Engineer: A proline in one of the target's loops has both chains of the starting antibody Fv gathered around it. The target is an RNA-binding S4 domain-containing protein from the FCB group.

Target: MRIDLFLKVSGLLKTRSIASRAIGSGAVKLNGVRAKASASVEAGSVIELVIPDGTELTLKVLVVPENTNVSRKDRKSLYSVLSREE

Starting Fv: VH: QVQLVQSGSELKKPGASVRISCKASGYSSFPYGMNWVRQAPGQGLEWMGWINTDTGKPTYAQAFTGRFVFSLDTSVNTAYLQINSLEAGDTAVYYCARTPLDYAPTFNYWGQGTLVTVSS VL: QSALTQPPSASGSPGQSVTISCTGTSSDGLGLRYVSWYQQHPGSAPKLIIYEDDDRRSGVPDRFSGSKSGNTASLTVSGLQAEDEADYYCSSEISEDTGVFGGGTKLTVL

Computed backbone of the complex, before any changes:
Amino acid sequence: MRIDLFLKVSGLLKTRSIASRAIGSGAVKLNGVRAKASASVEAGSVIELVIPDGTELTLKVLVVPENTNVSRKDRKSLYSVLSREE
Amino acid sequence: QVQLVQSGSELKKPGASVRISCKASGYSSFPYGMNWVRQAPGQGLEWMGWINTDTGKPTYAQAFTGRFVFSLDTSVNTAYLQINSLEAGDTAVYYCARTPLDYAPTFNYWGQGTLVTVSS
Amino acid sequence: QSALTQPPSASGSPGQSVTISCTGTSSDGLGLRYVSWYQQHPGSAPKLIIYEDDDRRSGVPDRFSGSKSGNTASLTVSGLQAEDEADYYCSSEISEDTGVFGGGTKLTVL
């Protein structure tokens, strides 16, 4: 799954458009390196991002869903938060 | 925790220059935008523009393309606003405010403001 | 000279709800984008309360809510308290490299 779609589907960012802009501006790292627009995520990937309120997150991908229909309950099961800096 | 600390108030005469500093403290792993916002006495907030802390590239709002200069000293995590050829109409509080680079106008952290008074 | 229009004032009694509007005059016809709201008490810097139209910043009470429909964003303050008396500003993106503030709304608690 592309990283921009994963960020949207997991509820970490509100829209795919916001996720794509975040990647393009360097606000997203994948496995310690600035993410590329074409990057894909897999279980075990480490994502670092900043959300609009200024909070910086480091998370580990646990599950990559096969489709975009992820319930609100299941969104937080897709990743674990490794650190949060507010 | 991110904190933005600005330099103290300034009293200036017309035609002089002033430089306001905004020092960022706290940890950040990501580039951000440092914005400048003007508020004249009893008036609303007016966005002046921003500087990209990664590239050093300033962007000015149309009304602020001239006497206003944004700059950075990354060695001390400090942004500067210089106002040249001060006019009485420049009397205002000047805020620095931080945005993520990827998010339009989400001013998530603000400095305390710097009052500049221009009088003869 | 703001492209965002807010009423200059609003008022309500303690415990009531007040809604502050923010209307865009977008030249691109796409409506408002990425609306955020700021609260400013007298003598203090503004602080972010709502971002991305309807998300509350951490520590902001849930009696503050944001919404957006087309060219109009709204901030609703329910269960109005004396400390909510402040100036409120909306902000939205005009272009990808620029932001703008509304003219501000003075909220008075009666």

How do they meet?

Analyst: Structures and outcomes here all come from a prediction model's assessment of the interface, with nothing measured in a lab. HC and LC mark the binder's heavy and light chains, each numbered sequentially.

The proline is target Pro52, surrounded by HC Pro100, Tyr103 and Thr106 and LC Tyr51 and Glu52. HC Phe30 lies across the target's strands. LC Asp54 and Asp55 form salt bridges with target Lys14, as LC Glu93 does with target Arg21.

Engineer: What does HC Tyr103 to Ser do in CDR-H3?

Analyst: Computed binding is about the same, so the parent sequence, our best design so far, stays. Tyrosine rests against target Ile18 and Pro52 and hydrogen-bonds to the Val50 backbone, while serine only grazes target Arg21. The contacts don't explain why that loss is tolerated.

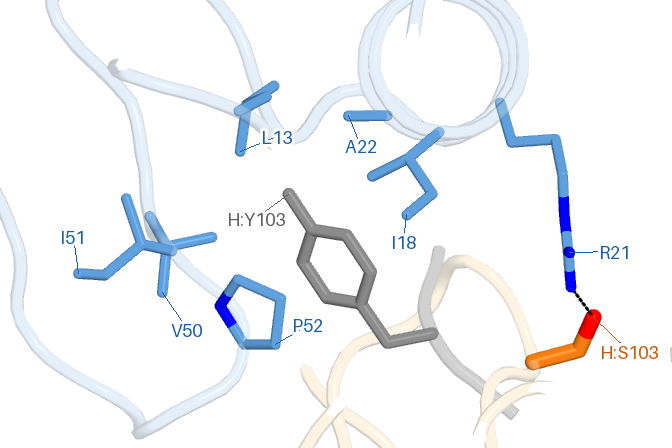
HC Tyr103 to Ser, with the old side chain gray, the new one orange, and target residues including Ile18, Val50 and Pro52 blue. These views use one predicted model apiece and draw its polar contacts as dashes; a bond that most other predictions lack is treated as absent in the text.

Engineer: And HC Thr106 to Val, in the same loop?

Analyst: It is predicted to bind worse. Threonine touches target Pro52, whereas the valine variant cannot be placed reliably. Their shapes are similar, so the hydroxyl may matter.

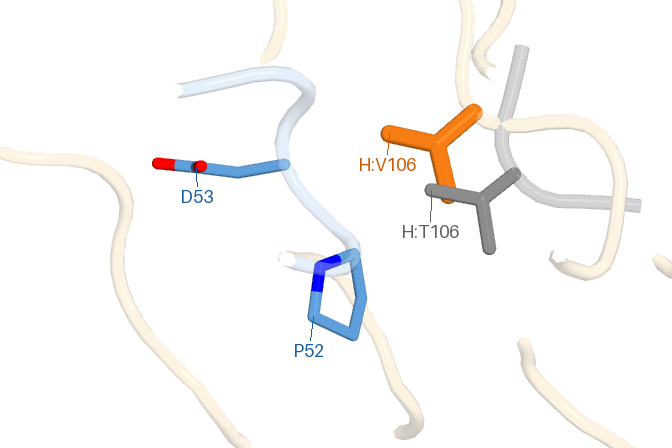
HC Thr106 to Val beside target Pro52 and Asp53.

Engineer: What about HC Tyr103 to Thr?

Analyst: Computed binding holds roughly level, and the parent sequence stands. Like serine, threonine gives up the ring's contacts and merely brushes target Arg21. A small hydroxyl side chain seems acceptable in this background.

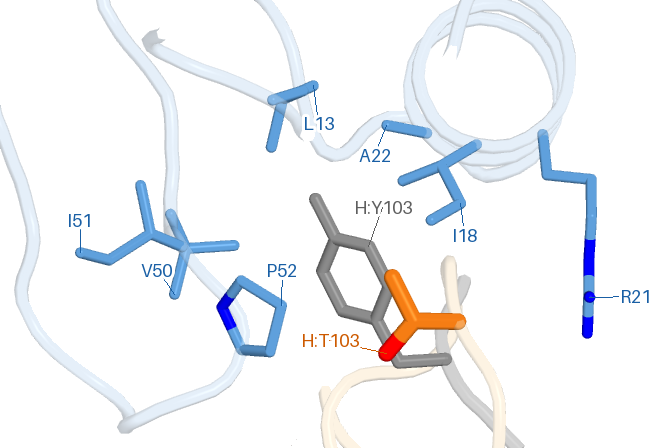
HC Tyr103 to Thr near target Ile18, Arg21 and Pro52.

Engineer: Suppose HC Tyr27 to Phe, HC Tyr103 to Trp and HC Thr106 to Arg come together?

Analyst: Computed binding goes far down. In the parent sequence, HC Tyr27 in CDR-H1 skims target Glu56 and the other two flank target Pro52. The variant has no dependable placement. Larger side chains may crowd the proline, but no mutation is isolated.

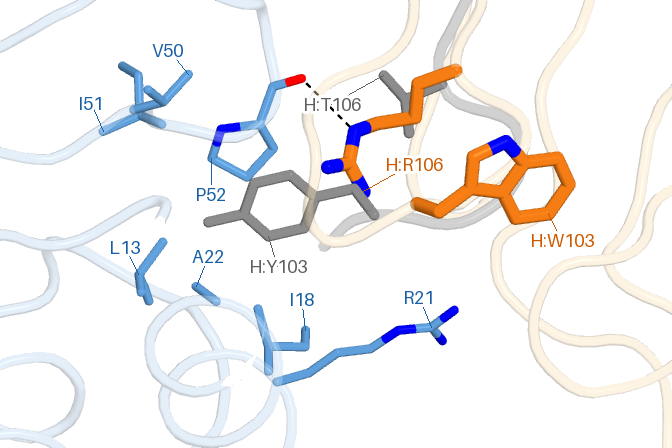
HC Tyr103 to Trp and HC Thr106 to Arg near target Ile18, Val50 and Pro52.

Engineer: How does HC Ala104 to Pro fare in CDR-H3?

Analyst: It is predicted to bind better and joins the parent sequence. Alanine hardly reaches target Arg21, while proline settles against Ile18 on the same helix. Its nonpolar ring suits isoleucine and may also steady the loop.

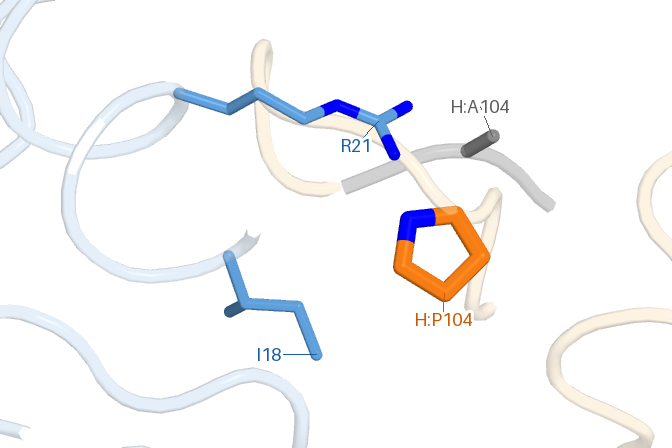
HC Ala104 to Pro beside target Ile18 and Arg21.

Engineer: What comes of HC Phe30 to Met, HC Asp54 to Gln and LC Tyr51 to Thr?

Analyst: A large drop in computed binding, with the complex left uncertain. HC Phe30 ordinarily covers target Ala27, Lys29, Glu48, Leu49, Val50 and Glu56, and the framework's LC Tyr51 meets target Pro52 and Asp53. HC Asp54 has no stable partner here, so losing the flat aromatic surfaces is the likelier cause.

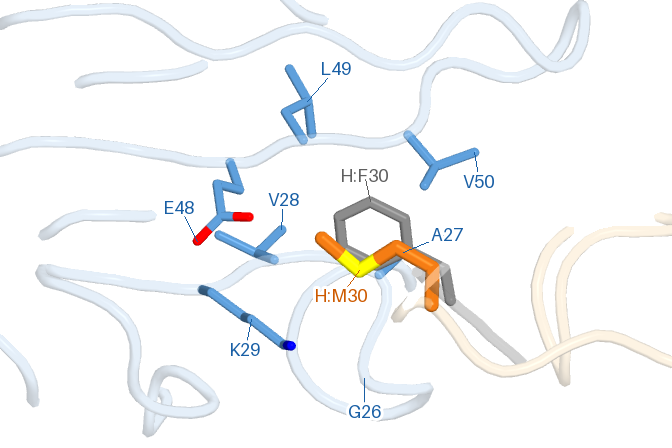
HC Phe30 to Met near target Ala27, Lys29, Glu48 and Val50.

Engineer: And HC Ser28 to Gly, HC Asp102 to Asn and LC Arg57 to Tyr?

Analyst: Computed binding goes down. HC Asn102 moves closer to target Arg21 and Ser25, but HC Gly28 loses serine's hydrogen bond to target Glu56. LC Tyr57 still touches target Asp53, without arginine's bond to its backbone. These polar losses may outweigh the gains.

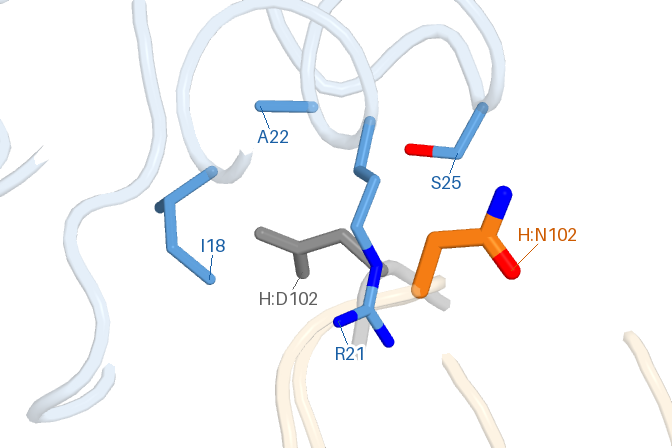
HC Asp102 to Asn beside target Arg21 and Ser25.

Engineer: What about HC Tyr103 to Glu with HC Pro104 to Ile?

Analyst: The pair is predicted to bind far worse. HC Tyr103 is only lightly engaged in this parent sequence, while HC Pro104 contacts target Ile18. Adding charge near a nonpolar patch or loosening the loop could be responsible, though the variant's structure is too uncertain to tell.

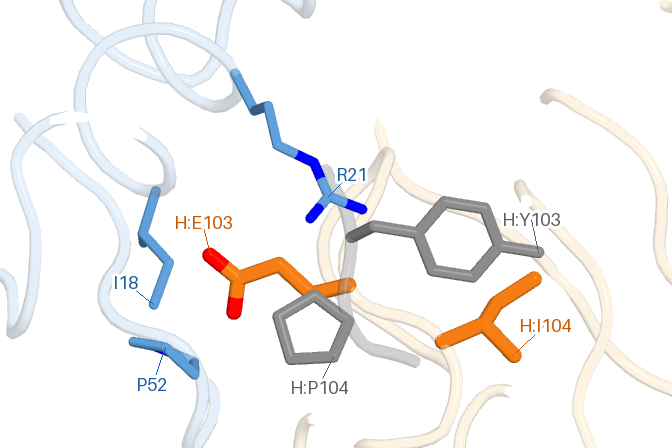
HC Tyr103 to Glu and HC Pro104 to Ile, overlaid on the parent sequence's pose near target Ile18, Arg21 and Pro52.

Engineer: How about HC Tyr103 to His with LC Arg57 to Tyr?

Analyst: Computed binding falls sharply, and no trustworthy arrangement emerges. Beyond HC Tyr103's light contacts, this removes the arginine that hydrogen-bonds to the target Asp53 backbone. Both trials containing LC Tyr57 lose ground, which casts suspicion on it without isolating it.

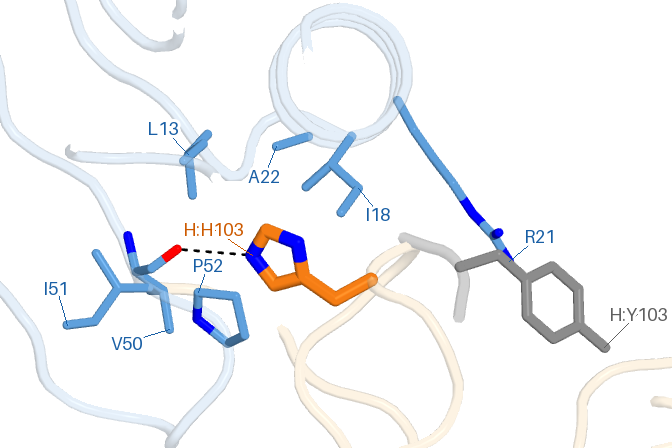
HC Tyr103 to His near target Ile18, Arg21 and Pro52.

Engineer: What happens with HC Ser29 to Gly, HC Arg98 to Ile and HC Tyr103 to Trp?

Analyst: That design is predicted to bind much worse, and its position is unresolved. HC Ser29 normally makes backbone hydrogen bonds with target Lys29 and Glu56, while HC Arg98 just reaches target Gly54. Glycine might slacken CDR-H1, or tryptophan might be too bulky.

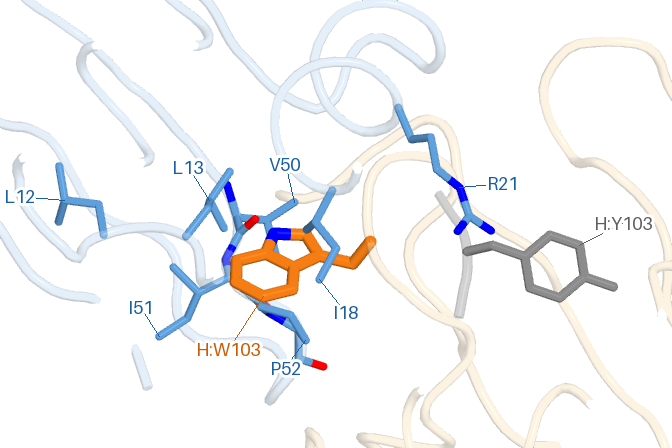
HC Tyr103 to Trp, overlaid on the parent sequence's pose near target Leu13, Ile18 and Pro52.

Engineer: And HC Asp54 to Gly with LC Tyr51 to Phe?

Analyst: Computed binding goes down steeply. Neither residue at HC position 54 holds the target, and LC Phe51 still meets target Pro52 and Asp53. HC Asn108 loses its bond to the target Pro52 backbone, and LC Arg57 its packing against target Asp53, but these shifts hardly explain so large a drop.

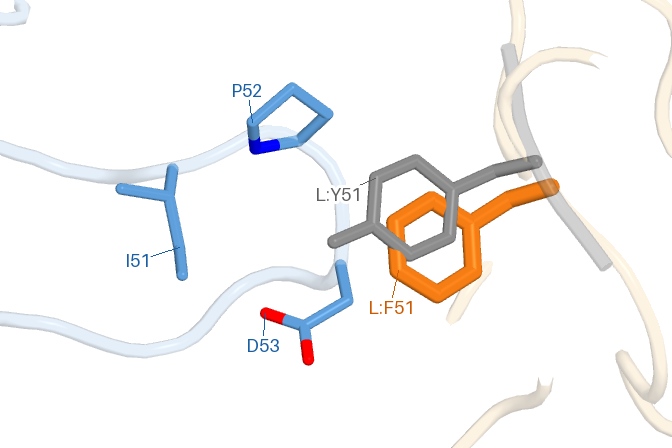
LC Tyr51 to Phe beside target Ile51, Pro52 and Asp53.

Engineer: What do LC Tyr34 to Ser and LC Tyr51 to Lys do?

Analyst: The variant is predicted to bind far worse, with no convincing fit. LC Tyr34 in CDR-L1 otherwise leans on target Ile18, and LC Tyr51 on target Pro52 and Asp53. A short polar side chain and a flexible charged one probably replace those rings poorly.

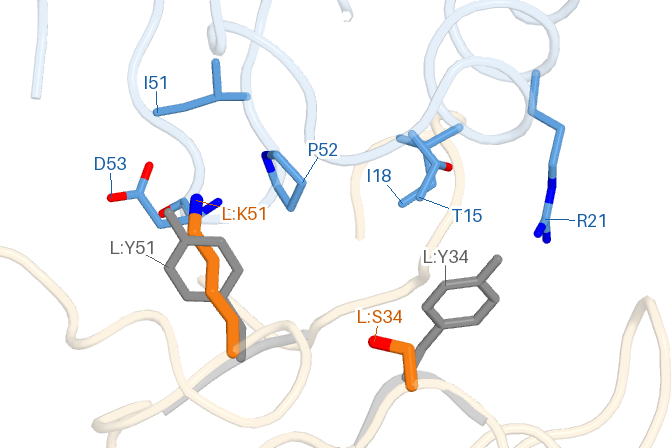
LC Tyr34 to Ser and LC Tyr51 to Lys, overlaid on the parent sequence's pose near target Ile18, Pro52 and Asp53.

Engineer: What about HC Pro58 to Thr with HC Leu101 to Ala?

Analyst: Computed binding goes up, and both mutations carry forward. HC position 58, in CDR-H2, has no lasting contact either way. HC Leu101 touches target Ser25, whereas alanine meets target Ala27, and HC Asp102 gains a backbone hydrogen bond with target Ser25. The smaller residue may let CDR-H3 reseat, though threonine could contribute indirectly.

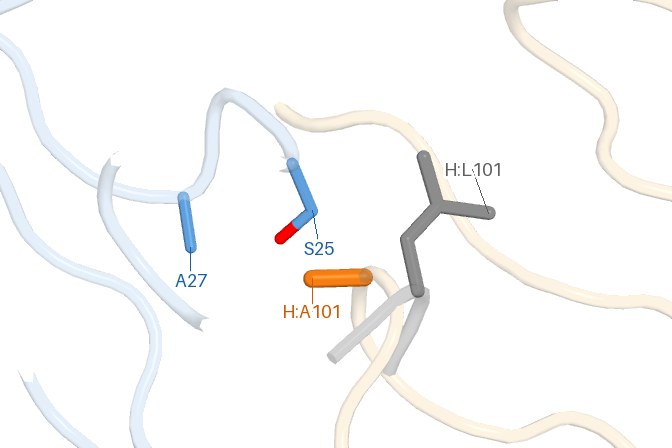
HC Leu101 to Ala beside target Ser25 and Ala27.

Engineer: And HC Tyr103 to Gly with LC Tyr51 to Ala?

Analyst: Computed binding goes far down. In the current parent sequence, HC Tyr103 nestles among target Ile18, Ala22, Ala27, Val50, Ile51 and Pro52, bonding to the Val50 backbone. Removing both rings probably uncovers target Pro52, though the variant cannot be positioned with confidence.

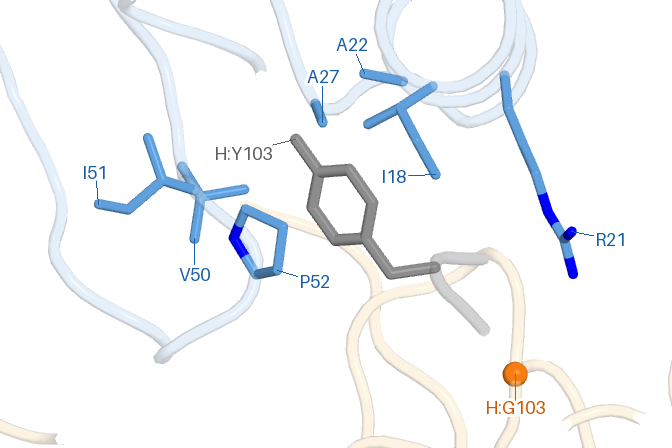
HC Tyr103 to Gly, overlaid on the parent sequence's pose near target Ile18, Val50 and Pro52.

Engineer: How do HC Phe30 to Pro, HC Asp102 to Ser and LC Ser58 to Thr fare?

Analyst: The result is predicted to bind much worse. Proline gives up phenylalanine's broad contact with the strands, and neighboring HC Ser29 loses its backbone bond with target Lys29. Hydrogen bonds also vanish between HC position 102 and target Arg21 and Ser25, and between LC position 58 and target Glu86. Any of these losses could contribute.

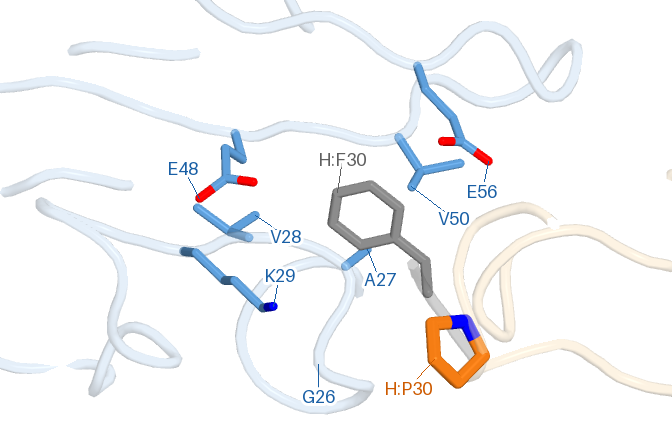
HC Phe30 to Pro near target Lys29, Val50 and Glu56.

Engineer: What of HC Asp102 to Gly, HC Pro105 to Phe and HC Asn108 to Ser, all in CDR-H3?

Analyst: This design is predicted to bind better and becomes the parent sequence. Yet glycine loses the backbone bonds with target Arg21 and Ser25, phenylalanine finds no steady partner, and serine touches target Asp53 without asparagine's hydrogen bond. Elsewhere, HC Tyr103 reaches target Leu13 and HC Tyr109 bonds to the target Gly54 backbone, so the benefit may lie in the whole loop's fit.

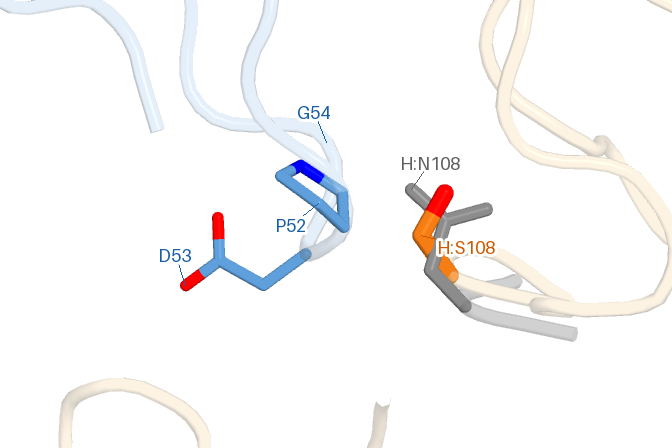
HC Asn108 to Ser beside target Pro52, Asp53 and Gly54.

Engineer: And HC Asp54 to Glu, LC Glu96 to Asp and LC Thr98 to Ser?

Analyst: Computed binding rises, and all three are kept. HC Glu54 preserves a salt bridge that aspartate now makes with target Arg34. In CDR-L3, LC Asp96 forms a salt bridge with target Arg21, which glutamate only brushes, while LC position 98 stays unengaged. The new charge pair is a plausible cause, though it isn't tested alone.

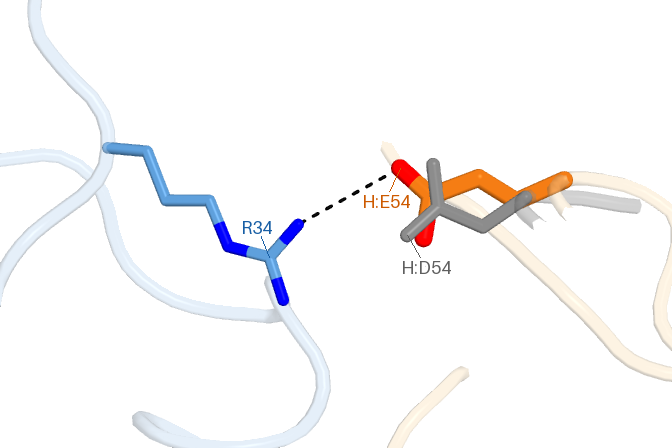
HC Asp54 to Glu beside target Arg34.

Engineer: What about HC Ser108 to Leu with LC Glu93 to Ile?

Analyst: Computed binding goes down, so neither is kept. Leucine maintains contact with target Asp53, but isoleucine cannot make glutamate's salt bridge with target Arg21. HC Pro100 also slips off target Val50, and HC Thr106 off target Pro52. Both charge and packing may count.

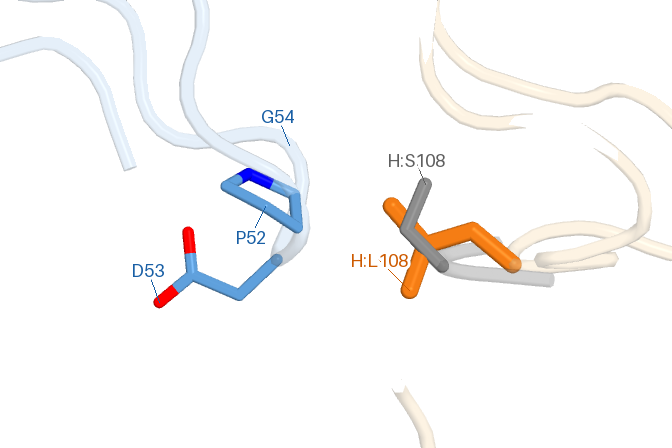
HC Ser108 to Leu beside target Pro52, Asp53 and Gly54.

Engineer: Which design comes out best overall?

Analyst: The one carrying HC Glu54, Thr58, Ala101, Gly102, Pro104, Phe105 and Ser108, with LC Asp96 and Ser98. It is predicted to bind far better than the start, with a confidently modelled interface.

Final Fv: VH: QVQLVQSGSELKKPGASVRISCKASGYSSFPYGMNWVRQAPGQGLEWMGWINTETGKTTYAQAFTGRFVFSLDTSVNTAYLQINSLEAGDTAVYYCARTPAGYPFTFSYWGQGTLVTVSS VL: QSALTQPPSASGSPGQSVTISCTGTSSDGLGLRYVSWYQQHPGSAPKLIIYEDDDRRSGVPDRFSGSKSGNTASLTVSGLQAEDEADYYCSSEISDDSGVFGGGTKLTVL

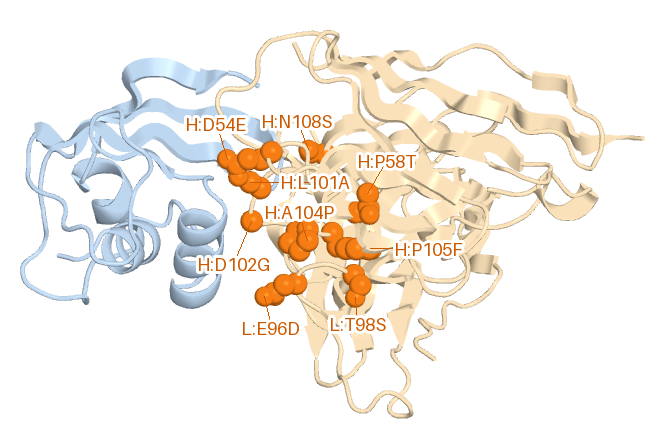
The whole final complex, with the target pale blue, the binder pale orange, and side chains that differ from the start as orange spheres.

Engineer: So what does this target want from a binder?

Analyst: The predictions favor aromatic cover for its nonpolar surfaces: HC Phe30 across the strands, HC Tyr103 between target Ile18 and Pro52, LC Tyr34 on target Ile18, and LC Tyr51 on target Pro52 and Asp53. Serine or threonine is tolerated at HC position 103, at least in the starting design.

Around that core, they favor acids facing the target's basic residues: LC Asp54 and Asp55 for target Lys14, LC Glu93 and Asp96 for target Arg21, and HC Glu54 for target Arg34. HC Ser28, HC Ser29 and LC Arg57 supply hydrogen bonds. In CDR-H3, single mutations support HC Pro104 and Thr106, while the small residues at HC positions 101, 102 and 108 are supported only in combination.

The predictions argue against valine at HC position 106. With less certainty about individual causes, they also disfavor replacing HC Phe30 or LC Tyr34, Tyr51, Arg57 or Glu93, and putting tryptophan, histidine, glutamate or glycine at HC position 103.